# Fitting a helical minibinder to a PTS EIIB domain

The target was a PTS EIIB type-2 domain-containing protein from Thermoprotei, possibly just one domain of the full protein.

Target sequence: MKKPLKIVAVCGMGMGTVFLIKSNVERVLSELKVPAEVIATNISSLSTGPDVDIIVASVDFEQQLKGRGTRVVLLKNILDREELKQKLMPILKELGYLS

Its site ran from a loop at Met13 and Gly14 into a helix bearing Met15, Gly16, Thr17, Phe19, Leu20, Ser23, Asn24 and Arg27. Alongside lay Asn77, Ile78, Leu79 and Arg81. The 66-residue binder faced this surface with two helices.

Starting binder: QRLEEIIKAFFKFFYEAFELFEELFKSAKNNSKEREEYERAFEEFQQEMFDFFKKIILLEEKLLLQ

A model of the two together, with the target as the first chain:
């Protein structure tokens, strides 16, 4: 069994909205059968230690996330599950979690 | 105007968020742990929405005083 990916989802809104984003990421990964631990937080609480594999965020945060060395998925619509899936799949293939 | 466009964008976002919460509540059905978790998240979301409208009201008042 592969090691669960650690994914952090970031939003500029409050924790109710952050929960929705977390739920969307979890649903997509479950649909793709990719093991993962999903943490959702706001940008002010973001910690990107070496154990974070992927950051999912709105395009509005691109500049704040630049240069971190962690893979970043930038979404035009943070609530759009199909956009999330399409942007996540190439990264998951590159990391060996999808064929 | 620009303020009107910001309000319209936020209403669209809130509508989409309400749809997602509706999906979550339907998926939970009788699972009391999931429902409690979703209810807590929904209450926080409602507060976020009210806080947004408070900020809009304050901004409008500031513009009128100029």
């Amino acid at each position: 069994m592969k090691k669960p990916l650690k994914i952090v989802a970031v939003c500029g809104m409050g924790m109710g909205t952050v929960f929705l984003i977390k739920s969307n990421v979890e649903r997509v990964l479950s649909e793709l059968k990719v093991p993962a631990e999903v943490i959702a937080t706001n940008i002010s609480s973001l910690s990107t230690g070496p154990d974070v594999d992927i950051i999912v965020a709105s395009v509005d945060f691109e500049q704040q996330l630049k240069g971190r060395g962690t893979r970043v998925v930038l979404l035009k619509n943070i609530l759009d599950r199909e956009e999330l899936k399409q942007k996540l799949m190439p990264i998951l293939k590159e990391l060996g979690y999808l064929s | 105007q620009r303020l009107e466009e910001i309000i319209k964008a936020f209403f669209k976002f809130f509508y989409e968020a309400f749809e997602l919460f509706e999906e979550l509540f339907k998926s939970a059905k009788n699972n009391s742990k999931e429902r409690e978790e979703y209810e807590r998240a929904f209450e926080e979301f409602q507060q976020e929405m009210f806080d947004f409208f408070k900020k809009i009201i304050l901004l409008e008042e500031k513009l009128l005083l100029q």

All structures were computed, as was every judgment that an edit raised, lowered or preserved binding; nothing was measured. Each mutant was made from the best design so far and compared with it, and edited positions always belong to the binder.

## The face of the two helices

With tyrosine in place of Glu37 and asparagine in place of Phe45, predicted binding fell sharply. In the binder's second helix, Glu37 had rested against the target's Phe19, and Phe45 against its Gly16. The mutant could not be placed reliably. Glycine leaves backbone exposed, which a small polar asparagine may cover less well than a ring.

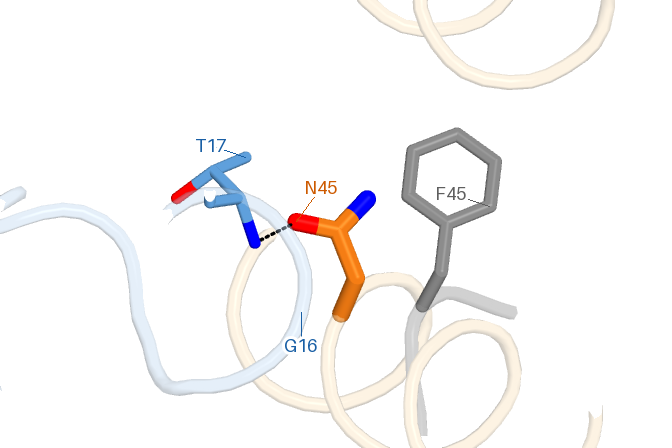
Asparagine in place of Phe45 near target Gly16 and Thr17, with the old side chain gray, the new one orange and target residues blue. Here and below, any dashes link polar atoms that lie close in one sampled model; the text follows the consensus of the predictions, so the two can differ.

Tyrosine in place of Phe13 and valine in place of Glu37 made the binder far less sticky in the model. Phe13, in the first helix, had touched the target's Thr17 and Leu79. No trustworthy complex emerged, so neither the added hydroxyl nor the helix-unfriendly valine could be singled out.

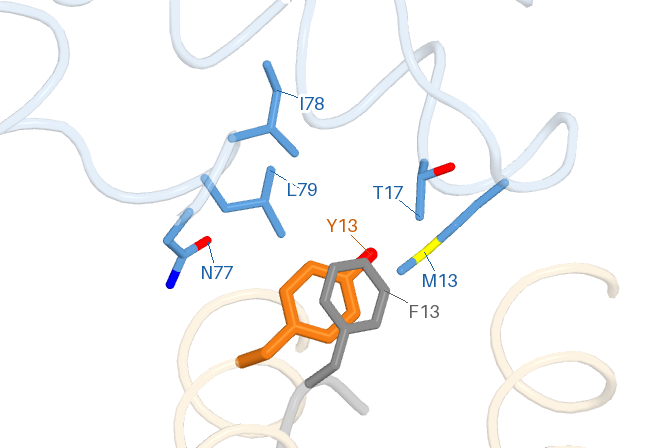
Tyrosine in place of Phe13, with target Met13, Thr17 and Leu79.

When glycine went in place of Ala17 and glutamine in place of Leu20, binding was predicted to strengthen greatly. Position 17 only grazed the target either way. The binder's Leu20 had lain against the target's Leu20 and Leu79, whereas glutamine hydrogen-bonded to the target's Asn24 and Leu79 backbone, plausibly satisfying polar groups that leucine could not. The binder's Phe45 also gained contact with target Thr17 and Leu20, while its Phe13 lost Thr17. Both edits were carried forward.

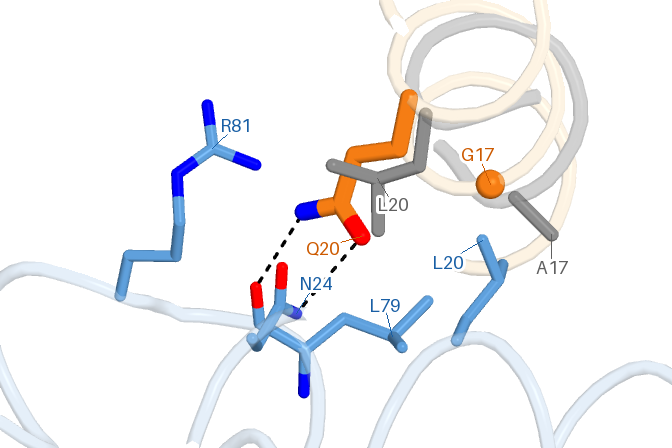
Glutamine in place of Leu20 and glycine in place of Ala17, with target Leu20, Asn24, Leu79 and Arg81.

## The start of the target helix and the arginine pair

With serine in place of Glu23 and lysine in place of Phe45, computed binding dropped steeply. Glu23 had formed salt bridges with the target's Arg27 and Arg81, which a short, neutral serine cannot make. Lysine also put a charge where a ring had covered target Gly16, Thr17 and Leu20. The model found no dependable arrangement.

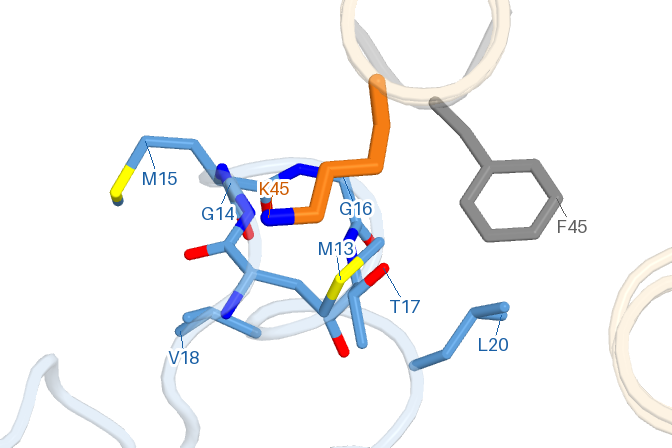
Lysine in place of Phe45, laid onto the earlier pose beside target Gly16, Thr17 and Leu20.

Tyrosine in place of Phe14, proline in place of Gln20, tyrosine in place of Phe21 and threonine in place of Glu48 left the binder much less sticky by prediction, with no clear docking position. Glu48 had hydrogen-bonded to the target's backbone from Gly14 to Thr17, and to the Thr17 side chain. A helix's first turn exposes backbone NH groups that suit a carboxylate, and threonine is shorter and uncharged. Proline may also have distorted the binder's first helix.

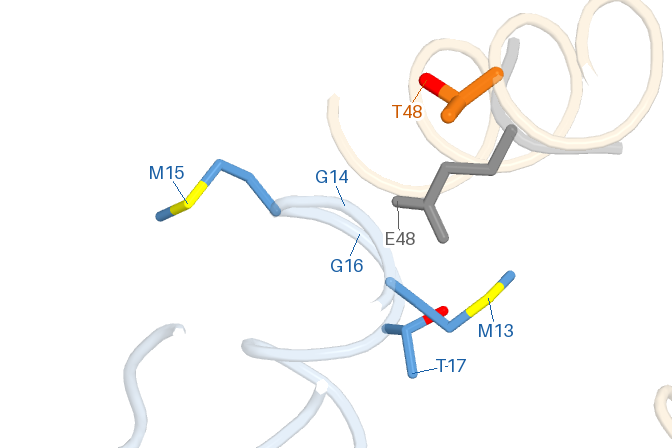
Threonine in place of Glu48, laid onto the earlier pose beside target Met13 through Thr17.

When methionine went in place of Leu24 and arginine in place of Glu48, binding was expected to weaken greatly. Leu24 had touched the target's Phe19, and methionine was at least similarly greasy. Arginine, however, offered hydrogen-bond donors to a pocket already lined with them, a likely reason why no convincing complex formed.

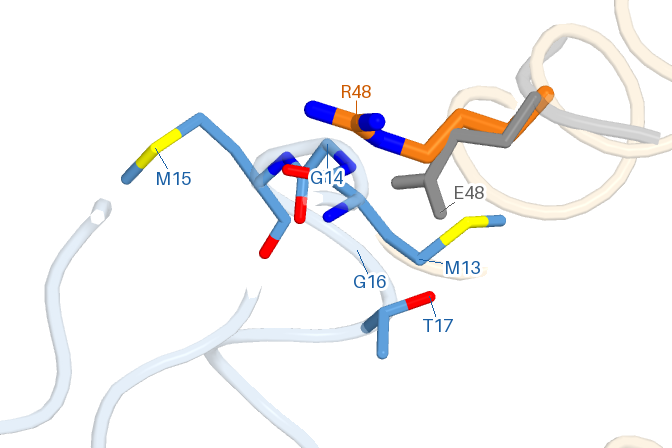
Arginine in place of Glu48, laid onto the earlier pose beside target Met13 through Thr17.

In the presence of threonine in place of Glu16 and methionine in place of Phe45, modelled binding was greatly diminished. Glu16 had hydrogen-bonded to the target's Asn77, while flexible methionine lacked the flat face Phe45 had offered to target Gly16. Either could have mattered, as the mutant's position was unresolved.

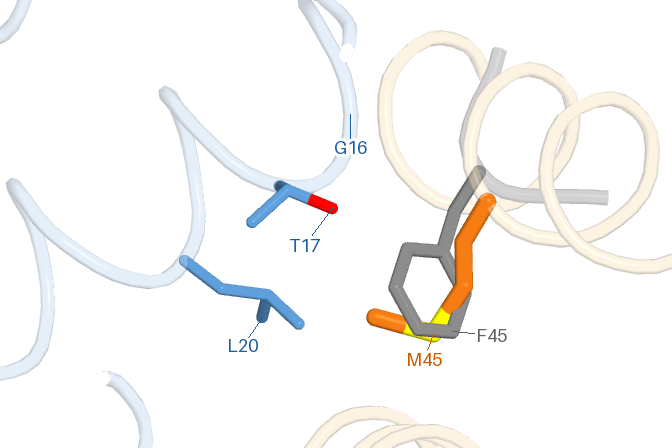
Methionine in place of Phe45, laid onto the earlier pose beside target Gly16, Thr17 and Leu20.

Asparagine in place of Glu23 and methionine in place of Ala41 rendered the binder less sticky in the prediction. Methionine kept alanine's contact with the target's Phe19, which the binder's Phe21 now reached too. Asn23 held no lasting contact, so losing the salt bridges to target Arg27 and Arg81 seemed the likelier cost.

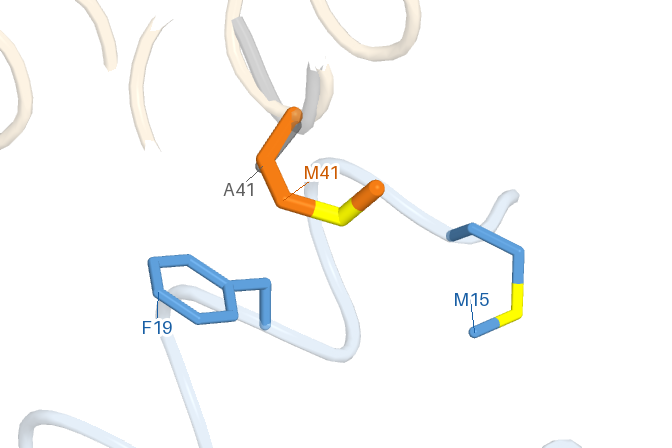
Methionine in place of Ala41, with target Met15 and Phe19.

With leucine in place of Gln20, glutamine in place of Leu24, asparagine in place of Glu44 and lysine in place of Glu48, binding was predicted to weaken drastically. Glu44 had only brushed target Met15 and Gly16. The other edits removed Gln20's hydrogen-bonding amide, made a contact with target Phe19 polar and reversed the charge facing the target's helix tip. No credible complex remained to separate these effects.

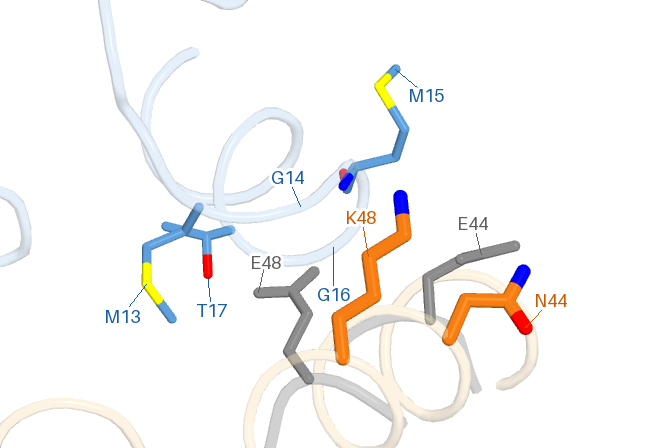
Lysine in place of Glu48 and asparagine in place of Glu44, laid onto the earlier pose beside target Met13 through Thr17.

Given lysine in place of Glu23 and arginine in place of Tyr38, computed binding declined. Arg38 still lay against the target's Phe19, as tyrosine had, and the binder's Phe21 joined it. But Lys23 traded the salt bridges for a positive charge near target Arg81, which probably worked against it.

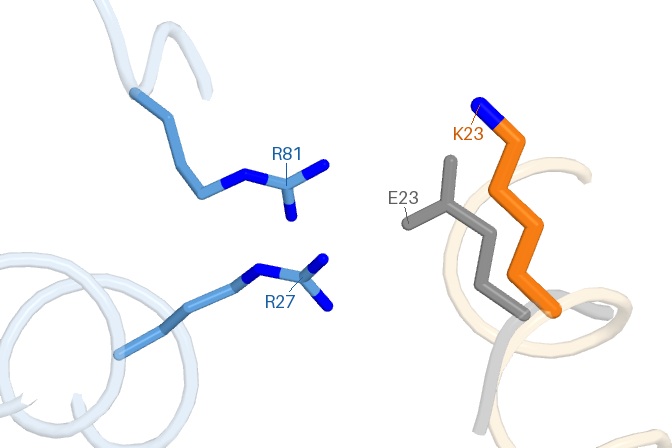
Lysine in place of Glu23, with target Arg27 and Arg81.

## The hydrophobic patches and the Asn24 edge

Serine in place of Arg2, arginine in place of Lys8, leucine in place of Phe13 and arginine in place of Glu19 made the modelled binder stickier. Positions 2 and 8 stayed clear of the target. Phe13 had touched only target Leu79, while leucine reached Met13 and Ile78 as well, perhaps fitting that greasy patch better. The binder's Phe10, Glu16 and Phe21 gained contacts, though its Phe45 lost target Leu20. Arg19 brought a like charge near target Arg81, yet the combination prevailed, and all four edits were kept.

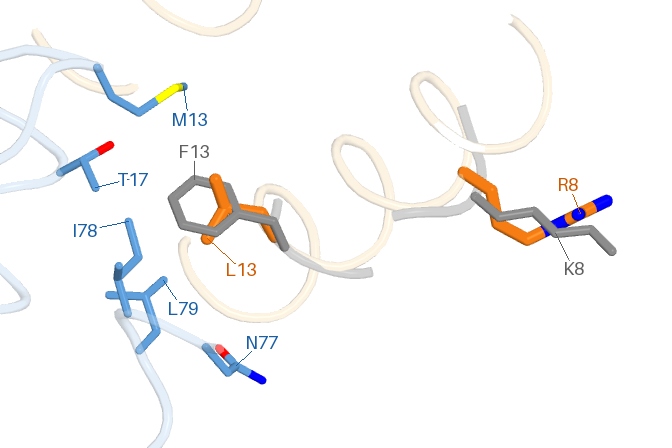
Leucine in place of Phe13 and arginine in place of Lys8, with target Met13, Ile78 and Leu79.

When leucine went in place of Gly17, methionine in place of Phe21, serine in place of Tyr38 and asparagine in place of Glu48, predicted binding weakened severely. The mutant lost rings that had touched target Phe19, along with the carboxylate at the helix tip. Leucine may also have crowded target Leu20 and Leu79, though the docking was too uncertain to tell.

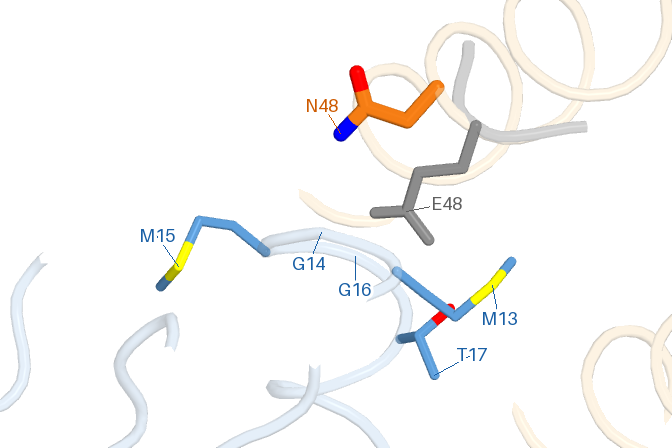
Asparagine in place of Glu48, laid onto the earlier pose beside target Met13 through Thr17.

With asparagine in place of Gln20 and tyrosine in place of Ala41, binding was computed to be lower. Asparagine preserved the hydrogen bonds to target Asn24 and Leu79, and tyrosine added Met15 and Gly16 to alanine's Phe19 contact. Elsewhere, the binder's Phe10 and Phe14 lost target Met13 and its Leu13 lost Ile78, while its Phe45 and Met49 gained contacts. These mixed shifts did not clearly explain the decline.

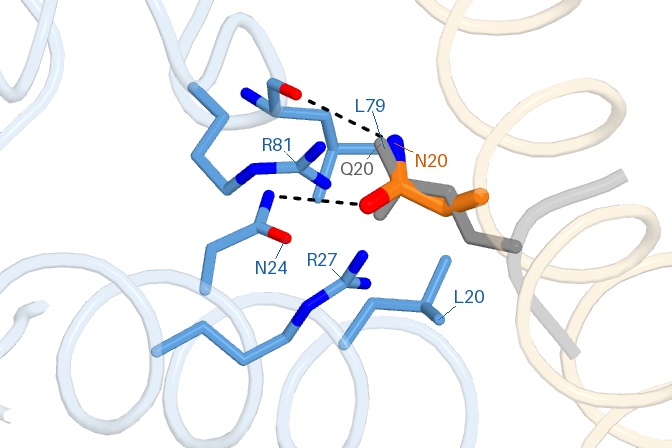
Asparagine in place of Gln20, with target Leu20, Asn24 and Leu79.

Leucine in place of Gln20 and phenylalanine in place of Tyr38 left the binder far less sticky in the calculation. Phe38 retained the contact with target Phe19. Leucine touched the target's Leu20, Asn24 and Leu79 but could not hydrogen-bond to them, and some neighboring contacts slipped. This mirrored the earlier gain with glutamine, suggesting that its amide mattered.

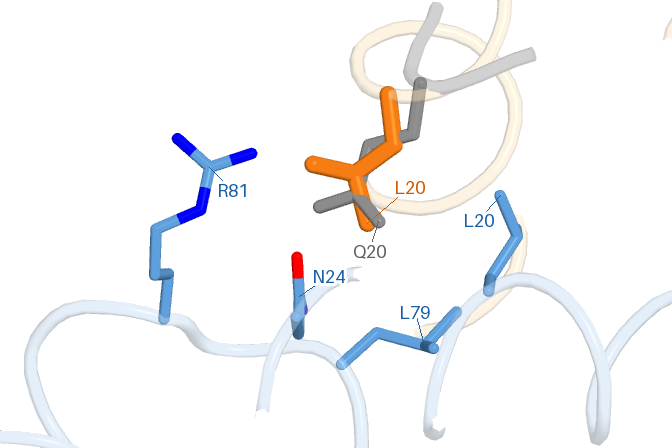
Leucine in place of Gln20, with target Leu20, Asn24, Leu79 and Arg81.

When tyrosine went in place of Gln20 and glutamine in place of Glu44, binding was expected to fall markedly, and the model offered no firm placement. Since Glu44 had hardly met the target, the likelier problem was a bulky ring where glutamine had linked target Asn24 and Leu79.

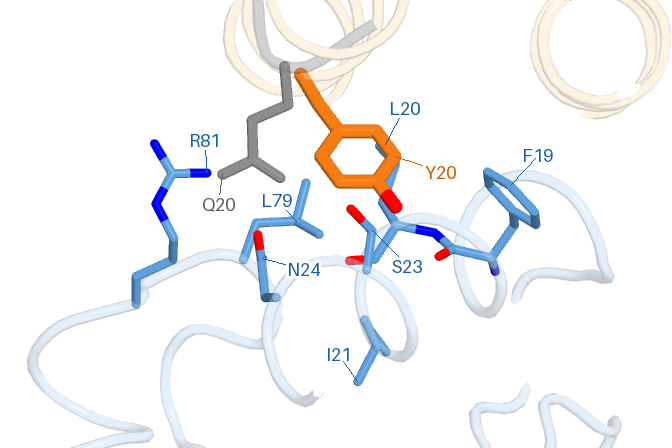
Tyrosine in place of Gln20, laid onto the earlier pose beside target Leu20, Asn24 and Leu79.

## Around Phe19, Met13 and the helix tip

With leucine in place of both Phe10 and Phe21, predicted binding was much diminished. Phe10 had touched the target's Met13, and Phe21 its Phe19 and Leu20. The mutant found no reliable fit, suggesting that at least one position needed the size or shape of a ring.

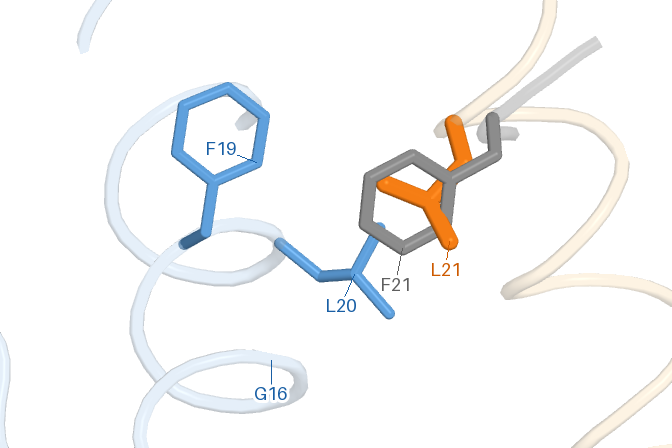
Leucine in place of Phe21, with target Gly16, Phe19 and Leu20.

Isoleucine in place of Leu24 and lysine in place of Glu34 made the modelled binder about as sticky as before. Isoleucine only skimmed target Phe19, Leu20 and Ser23, where leucine had sat firmly against Phe19, and position 34 stayed out of contact. Gains and losses elsewhere may have balanced. The best design so far stayed unchanged.

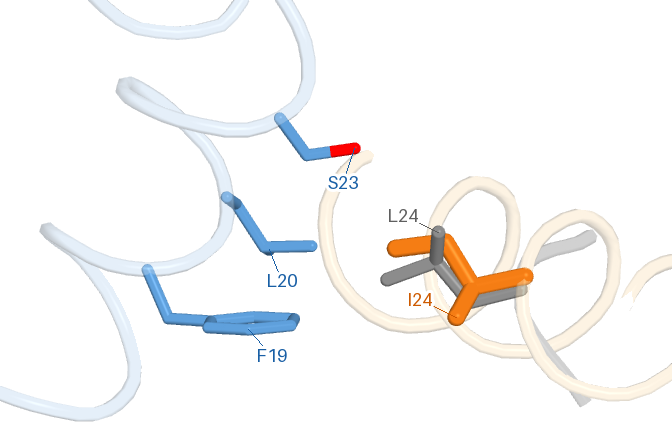
Isoleucine in place of Leu24, with target Phe19, Leu20 and Ser23.

When arginine went in place of both Phe14 and Lys29, binding was predicted to strengthen. Neither arginine held a steady target contact, and the binder's positions 10 and 14 both let go of target Met13. Its Phe52 took up that methionine, and its Gln20 settled against target Arg81. The contacts offered no clear cause, but both edits were carried forward.

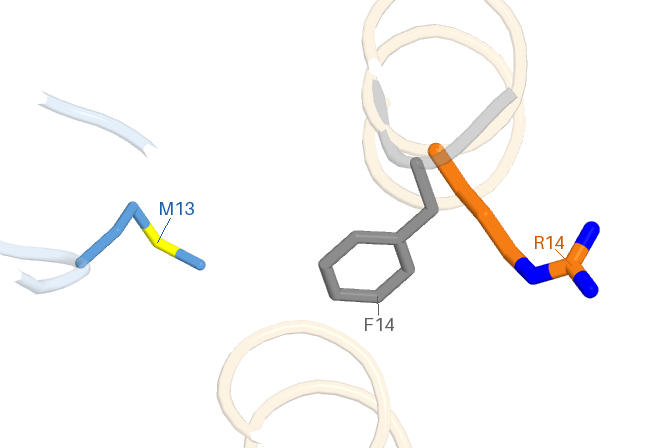
Arginine in place of Phe14, with target Met13.

With tyrosine in place of Glu23, glutamine in place of Leu24, aspartate in place of Glu44 and methionine in place of Glu48, computed binding plunged. The mutant gave up the carboxylates facing the target's arginines and helix tip, and put a polar group beside target Phe19. It could not be docked with any certainty.

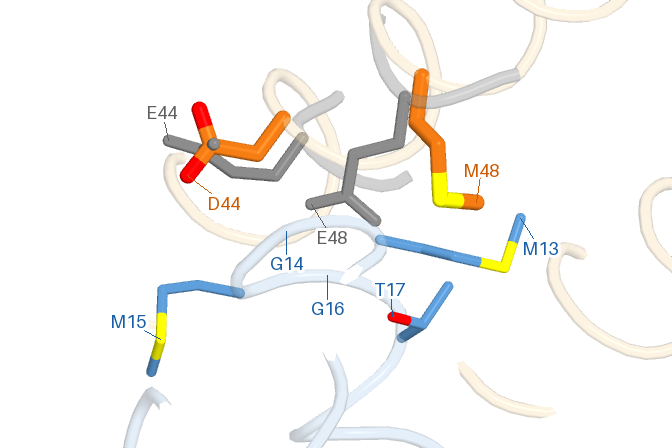
Methionine in place of Glu48 and aspartate in place of Glu44, with target Met13 through Thr17.

## The whole interface

The best design overall was the mutant that introduced Arg14 and Arg29, which also inherited Ser2, Arg8, Leu13, Gly17, Arg19 and Gln20. It was predicted to bind far better than the start, with a confidently modelled interface.

Final binder: QSLEEIIRAFFKLRYEGFRQFEELFKSARNNSKEREEYERAFEEFQQEMFDFFKKIILLEEKLLLQ

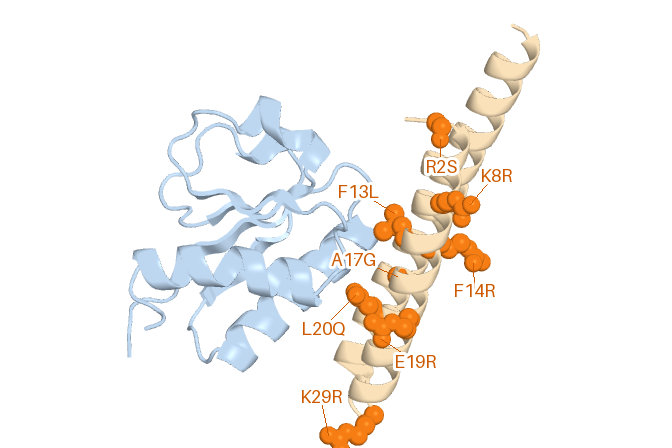
The final complex, with the target pale blue, the binder pale orange and side chains that differ from the start as orange spheres.

Because edits always came in groups, the preferences at single positions remain inferences. The predictions favored glutamate at binder position 48, capping the target helix at Met15 to Thr17, and glutamate at 23, pairing with target Arg27 and Arg81. Between them, they favored glutamine at 20, bonded to target Asn24 and the Leu79 backbone.

Around these polar anchors, the models preferred close packing: the binder's Phe45 over target Gly16, Thr17 and Leu20, its Leu13 against Ile78 and Leu79, and its Phe52 on Met13. Target Phe19 was surrounded by the binder's Phe21, Leu24, Glu37, Tyr38 and Ala41, with isoleucine tolerated at 24.

The predictions argued against neutral or positive residues at binder positions 23 and 48, leucine, tyrosine or proline at 20, larger side chains at 41, and giving up the rings at 21 and 45.